# Reading a nanobody interface with a bacterial DUF5655 protein

The target is a bacterial DUF5655 domain-containing protein, possibly just one domain of it: MNNPNVDEFLSSLKTFLKNYLTQYKIDFLIKTPKSLKANIHLNEKFFIAVRYNARNGRMDFSLIQDNKRIFGYDNLKEWHYHPYKNPSEHISCDKPSTDKILYEIKKVFEAAK

The starting binder is a nanobody: EVQLVESGGGLVQAGGSLRLSCAASGFTVSDYFMIWYRQAPGKQRVVVASIQFSGIKGYSNSVKGRFTISRDNAKNTVYLQMNSLKPEDTAVYYCARNSLRRPGTIDHWGQGTQVTVSS

Co-folded model of the target and the binder:
Amino acid sequence: MNNPNVDEFLSSLKTFLKNYLTQYKIDFLIKTPKSLKANIHLNEKFFIAVRYNARNGRMDFSLIQDNKRIFGYDNLKEWHYHPYKNPSEHISCDKPSTDKILYEIKKVFEAAK
Amino acid sequence: EVQLVESGGGLVQAGGSLRLSCAASGFTVSDYFMIWYRQAPGKQRVVVASIQFSGIKGYSNSVKGRFTISRDNAKNTVYLQMNSLKPEDTAVYYCARNSLRRPGTIDHWGQGTQVTVSS
């Protein structure tokens, strides 16, 4: 199977952003057909760092508060979530959809803001 | 007042099964990350399984494929189905609620339920 290209991924991402967030501003750091780095600013203290590589399907969604990651998901080796901090006990998770990832991030953002 | 009450522990022979329950009150389980921990004698508490807001589930490598976390939102209860139990699964099992304001921090623990797996 083929990973979505950046435009397809971004279209889906924007749909879910609209479903869960009342206002946001997307700052594109890198946007090519195969690579996306974007910061989605929620307010002056919070943004979601999104990294996507269409060549290999690598994804990283990180909720950043005051320049610290407080929550997120990535599939570097396998799908897992932050803030798992115990390196001797790896907590893998089922592959989450972007919809579920953004829902989880919204819930954490609303509790932390 | 937040309360977490575990039940379902007991003595079981290796290869057997148990189902743990964590009845929650004072909050809605689907609004939080809910986590099962266990603590073997002389050891620290370690994560066993987790279930997140949307139902995303996580497992430690030692239990993946044998244990299943689930929840029943109508009963405000989280479950841990434990199959193919081994003596090394012997521990006190705790239900825990992860803090949303400080992710990675547990803000409430249950009393624990003892699981003993005999060879």

The site spans a target helix bearing Lys100, Tyr103, Glu104 and Lys107, an aromatic patch of Phe71, Tyr73 and Tyr81, and a strand running from Ile91 toward Asp94. The binder's CDR2 loop reaches all three, with CDR1, CDR3 and the framework adding contacts around it. Numbering is sequential along each chain and follows no antibody scheme.

All structures and effects on binding here are a prediction model's presumably reasonable guesses, and none has been measured.

## The strand and the helix

Problem: Binder Tyr59 makes a backbone hydrogen bond with target Ser92, and binder Pro103, in CDR3, rests on target Pro83. What does Y59R+P103Y do?

Solution: The mutant is a better predicted binder and becomes the working design. Arg59 keeps the backbone bond and adds a salt bridge to target Asp94, while the binder's new Tyr103 meets target Tyr84 and Val108. Either gain may outweigh the losses elsewhere, which include binder Asp31's salt bridge to target Lys107.

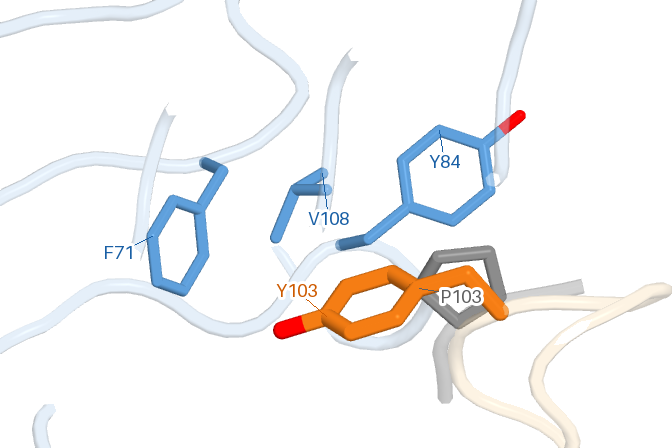
P103Y near target Phe71, Tyr84 and Val108, with the old binder laid onto the new pose, the old side chain gray, the new one orange and target residues blue. Here and below, any dashes link polar atoms that lie close in one sampled model; the discussion ignores those that don't recur across predictions.

Problem: Binder Phe53 lies against target Tyr103, Glu104 and Lys107, while binder Gly58 grazes the strand. How does F53E+G58L fare?

Solution: It is predicted to be severely damaging, and no reliable complex emerges. Glutamate may be repelled by target Glu104, or leucine may not fit where glycine sits.

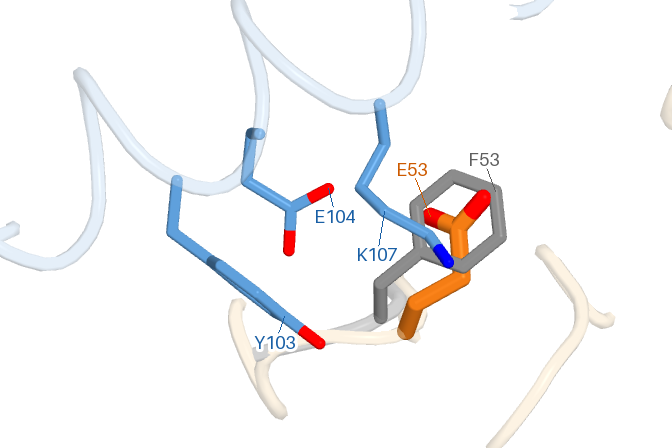
F53E, laid onto the earlier pose, beside target Tyr103, Glu104 and Lys107.

Problem: Binder Ser54 hydrogen-bonds to target Glu104, and binder Lys57 pairs its backbone with target Asp94. What follows from S54Y+K57Y?

Solution: This is a far poorer predicted binder, with no dependable placement. A ring in serine's small space could crowd the helix, though the other substitution may contribute.

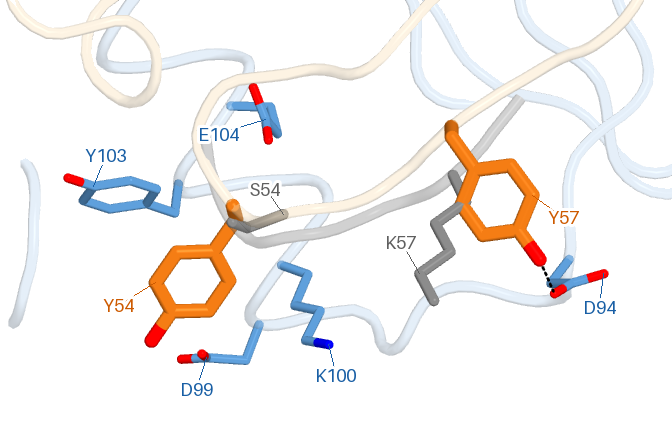
S54Y+K57Y with target Asp94, Lys100, Tyr103 and Glu104.

Problem: In the binder, Ser50 bonds to target Tyr81, Ser54 bonds to target Glu104, and Gly104 brushes target Tyr84 and Lys85. What about S50W+S54Q+G104D?

Solution: The predicted damage is large, and the binding geometry is uncertain. Three small residues grow at once, so crowding is plausible but cannot be located.

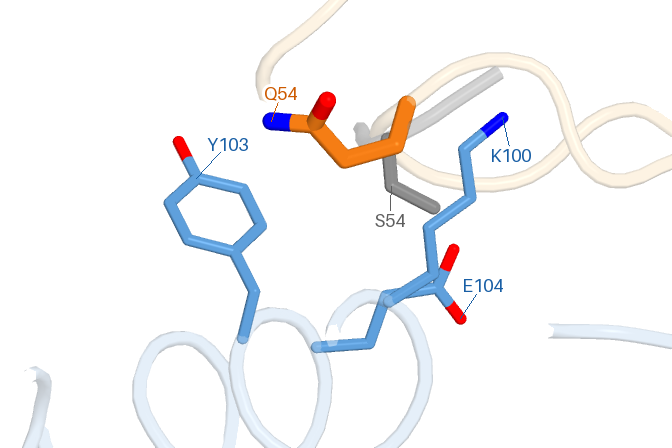
S54Q beside target Lys100, Tyr103 and Glu104.

Problem: Binder Gly58 only skims target Ile91, Ser92 and Cys93, and binder Leu100 hardly reaches target Ala111. Where does G58I+L100Q rank?

Solution: It is a poorer predicted binder and cannot be placed with confidence. Such faint contacts explain little, although glycine may provide clearance or a backbone shape that branched isoleucine cannot.

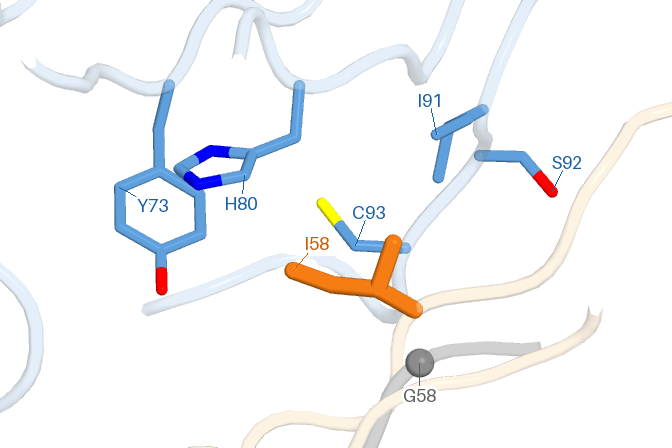
G58I among target Tyr73, Ile91, Ser92 and Cys93.

## Around the aromatic patch

Problem: Binder Gln52 hydrogen-bonds to target Tyr73, binder Phe53 covers the helix, and binder Arg59 pairs with target Asp94. What is the effect of Q52Y+F53Y+R59M?

Solution: The combination is predicted to be very damaging and yields no trustworthy structure. Methionine cannot form the salt bridge, and the tyrosines may be too large for their places.

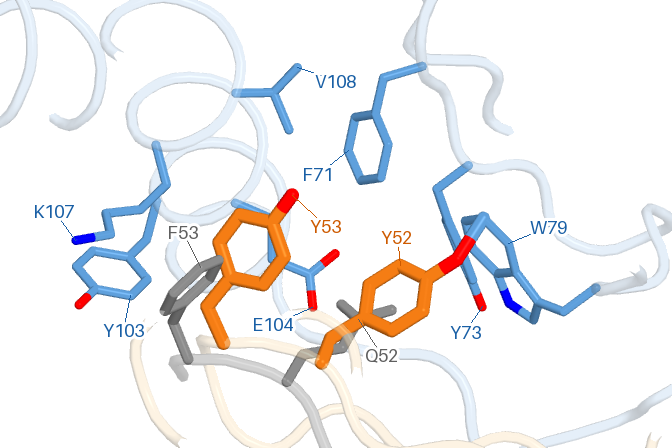
Q52Y+F53Y with target Phe71, Tyr73, Tyr103, Glu104 and Lys107.

Problem: Besides bonding to target Tyr73, binder Gln52 touches target Tyr81 and Glu104. Binder Tyr103 leans on target Tyr84 and Val108. How does Q52S+Y103L compare?

Solution: It is a far better predicted binder and is carried forward. Ser52 bonds to target Glu104, and Leu103 stays against target Val108. Binder Phe33 and Val47 regain their starting contacts with target Phe71 and Ile91, respectively. Smaller side chains may let the surfaces settle together, but neither substitution can take sole credit.

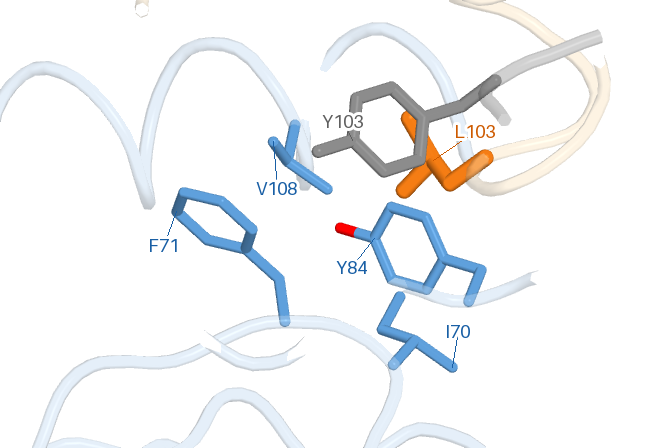
Y103L near target Ile70, Phe71, Tyr84 and Val108.

## Along CDR2

Problem: Binder Lys57 shares a backbone bond with target Asp94, while binder Gly58 and Leu100 lightly touch the strand and target Ala111, respectively. What does K57D+G58K+L100S bring?

Solution: A much poorer predicted binder results, with no settled orientation. Aspartate might repel target Asp94, and lysine might crowd the strand.

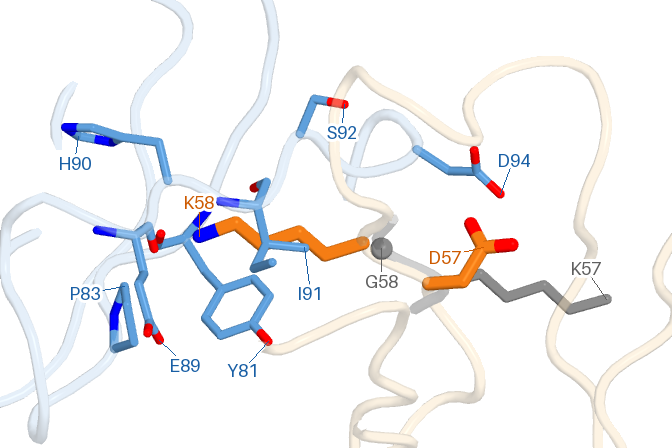
K57D+G58K, laid onto the earlier pose, near target Tyr81, Ile91, Ser92 and Asp94.

Problem: Binder Phe53 now contacts target Glu104, Lys107 and Val108. Binder Lys57 and Arg59 hold target Asp94 by backbone bond and salt bridge, respectively. What happens with F53I+K57G+R59Y?

Solution: The set is predicted to be damaging. Ile53 sits against target Tyr103 and Lys107, and the backbone bonds along the strand survive, but the salt bridge disappears. That loss is a likely cause, and glycine may also loosen the binder's backbone.

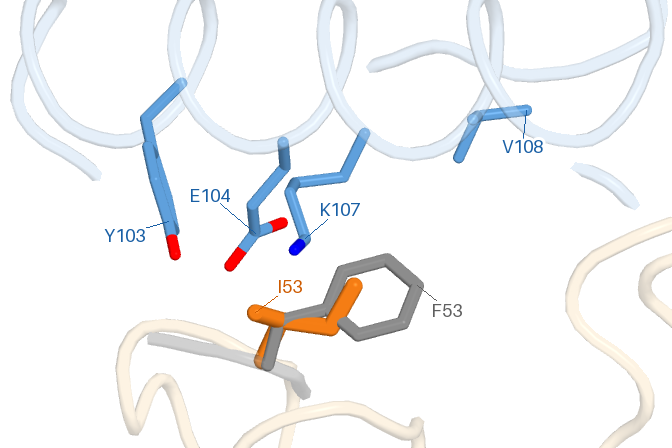
F53I beside target Tyr103, Glu104, Lys107 and Val108.

Problem: Next to binder Phe53 on the helix, binder Ser54 bonds to target Glu104 through both backbone and hydroxyl. How does F53I+S54V do?

Solution: This mutant is a poorer predicted binder. Both new residues make backbone bonds to target Glu104, but Ile53 lacks the ring's packing and Val54 has no hydroxyl. Placing a nonpolar group beside the carboxylate probably costs something.

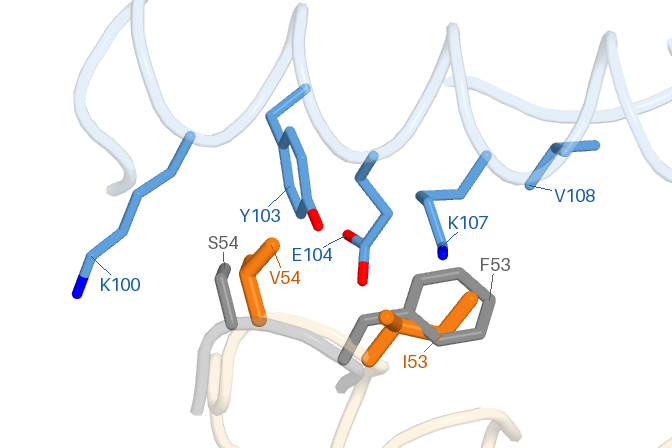
F53I+S54V with target Lys100, Tyr103, Glu104 and Lys107.

Problem: Binder Ser52 bonds to target Glu104, binder Phe53 rests on the helix, and binder Ile56 nestles among target Tyr73, Cys93, Pro96 and Lys100. What comes of S52Q+F53I+I56V?

Solution: Together they are predicted to be advantageous, giving the new working design. Gln52 recovers its bond to target Tyr73, Ile53 meets target Tyr103 and Lys107, and Val56 retains target Cys93 and Pro96. Binder Phe33 trades target Tyr81 for Glu104 and Val108. Since F53I also appears in two poorer mutants, its companions probably decide the outcome.

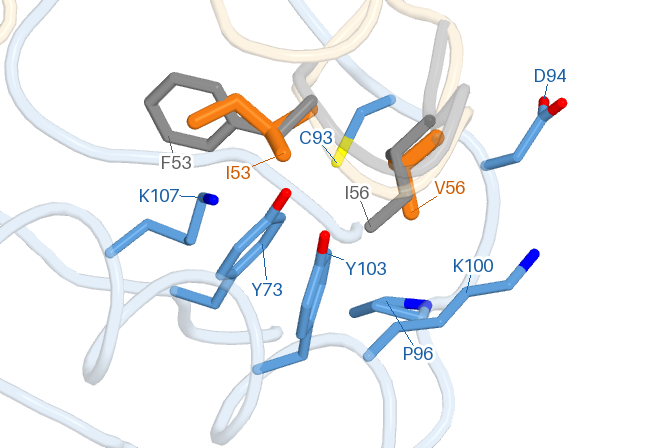
F53I+I56V with target Tyr73, Cys93, Pro96, Tyr103 and Lys107.

Problem: Binder Gln52 engages target Tyr73 and Tyr81, and binder Arg59 engages target Ser92 and Asp94. What does Q52S+R59Y change?

Solution: It gives a far poorer predicted binder. Ser52 switches to target Glu104, and Tyr59 keeps only the backbone bond to target Ser92. Serine belongs to an earlier working design, so the missing salt bridge is the stronger suspect, though serine may suit its present neighbours less well.

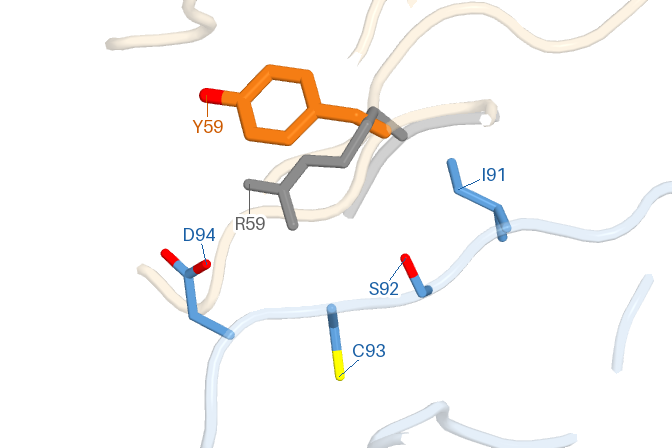
R59Y beside target Ile91, Ser92, Cys93 and Asp94.

Problem: Binder Lys57 contacts target Asp94 through its backbone, and binder Gly58 scarcely meets target Ser92 and Cys93. How does K57F+G58S turn out?

Solution: Heavy damage is predicted, without a credible complex. Every mutant replacing Gly58 has lost a reliable placement, suggesting that even a small side chain is unwelcome, although that position never changes alone.

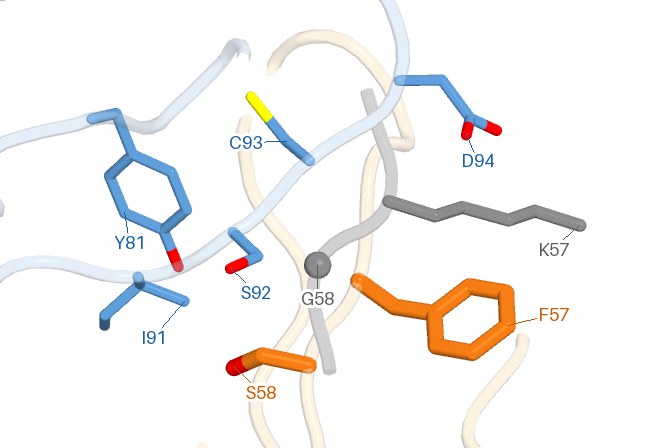
K57F+G58S near target Tyr81, Ser92, Cys93 and Asp94.

## CDR3 and CDR2 beside the helix

Problem: In the binder's CDR3, Arg101 just brushes target Ala111, and Ile106 has no lasting target contact. What is expected of R101M+I106Q?

Solution: The pair is predicted to be highly damaging, leaving the binder's position unresolved. Direct contacts do not explain this, but these residues may support the loop's shape.

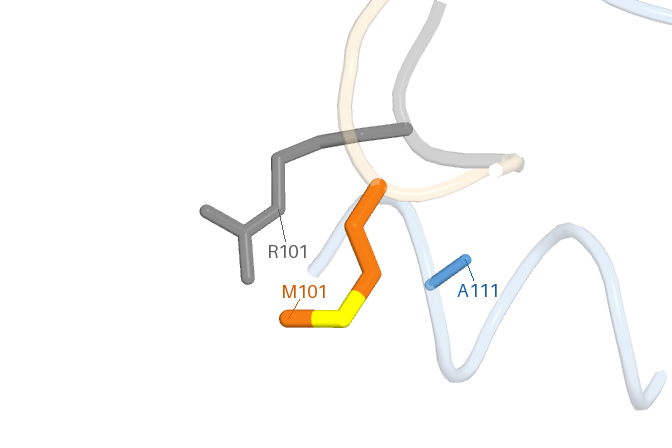
R101M near target Ala111.

Problem: Binder Ile53 touches target Tyr103 and Lys107, while binder Arg59 forms its ion pair with target Asp94. Where does I53V+R59F land?

Solution: It is a much poorer predicted binder, with no convincing docked arrangement. Phenylalanine removes the charge, and the shorter valine may cover the helix less well.

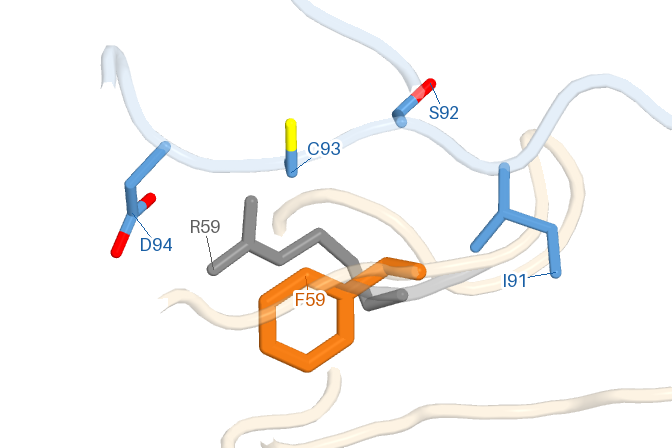
R59F beside target Ile91, Ser92, Cys93 and Asp94.

Problem: Binder Ile53 and Ser54 lie on the helix around target Glu104, and binder Arg59 bonds to target Ser92 and Asp94. What does I53M+S54N+R59P do?

Solution: These substitutions are predicted to be strongly damaging, and the modelled complex is unreliable. Proline lacks both the charge and a backbone amide hydrogen, so it could disrupt strand pairing. Asparagine may also fit poorly in serine's place.

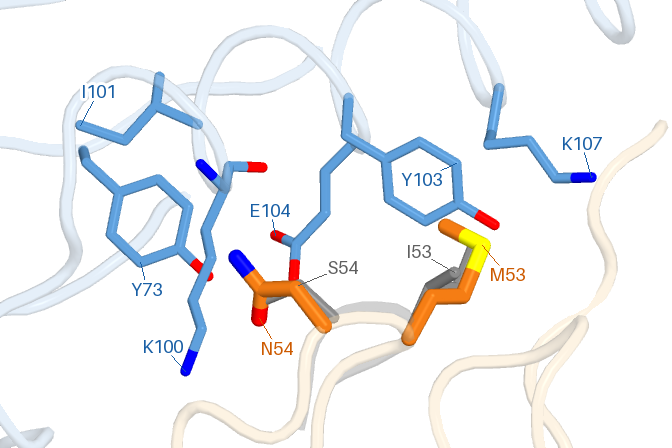
I53M+S54N, laid onto the earlier pose, near target Lys100, Tyr103, Glu104 and Lys107.

## The whole interface

The best design overall carries F53I+I56V+R59 as its CDR2 pattern, written in full against the start as F53I+I56V+Y59R+P103L. It is a far better predicted binder than the start, with a confidently modelled interface: EVQLVESGGGLVQAGGSLRLSCAASGFTVSDYFMIWYRQAPGKQRVVVASIQISGVKGRSNSVKGRFTISRDNAKNTVYLQMNSLKPEDTAVYYCARNSLRRLGTIDHWGQGTQVTVSS

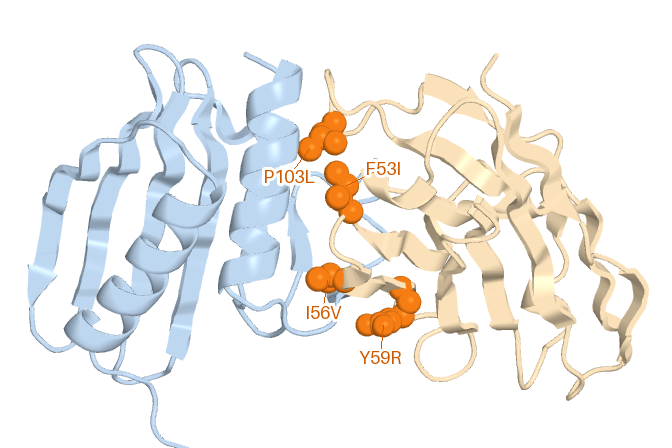
The final complex, with the target pale blue, the binder pale orange and side chains that differ from the start as orange spheres.

The predictions favor a binder that pairs its backbone with target Asp94 and Ser92 through positions 57 and 59, with arginine at 59 answering the aspartate's charge. Binder framework residues 60 to 62 extend this edge to target Glu89 and His90.

They also favor well-placed polar groups on the binder: Ser54 for target Glu104, Ser50 for target Tyr81 and, in this setting, Gln52 for target Tyr73. Around these belong nonpolar binder residues, with Ile53 on the helix, Val56 against target Cys93 and Pro96, and Phe33 and Leu103 over target Phe71 and Val108.

The predictions argue against removing the binder's charge at 59, enlarging Ser54, replacing Gly58, or assuming that CDR3 residues with little target contact are free to change. Because every mutant combines substitutions, each of these preferences remains an inference.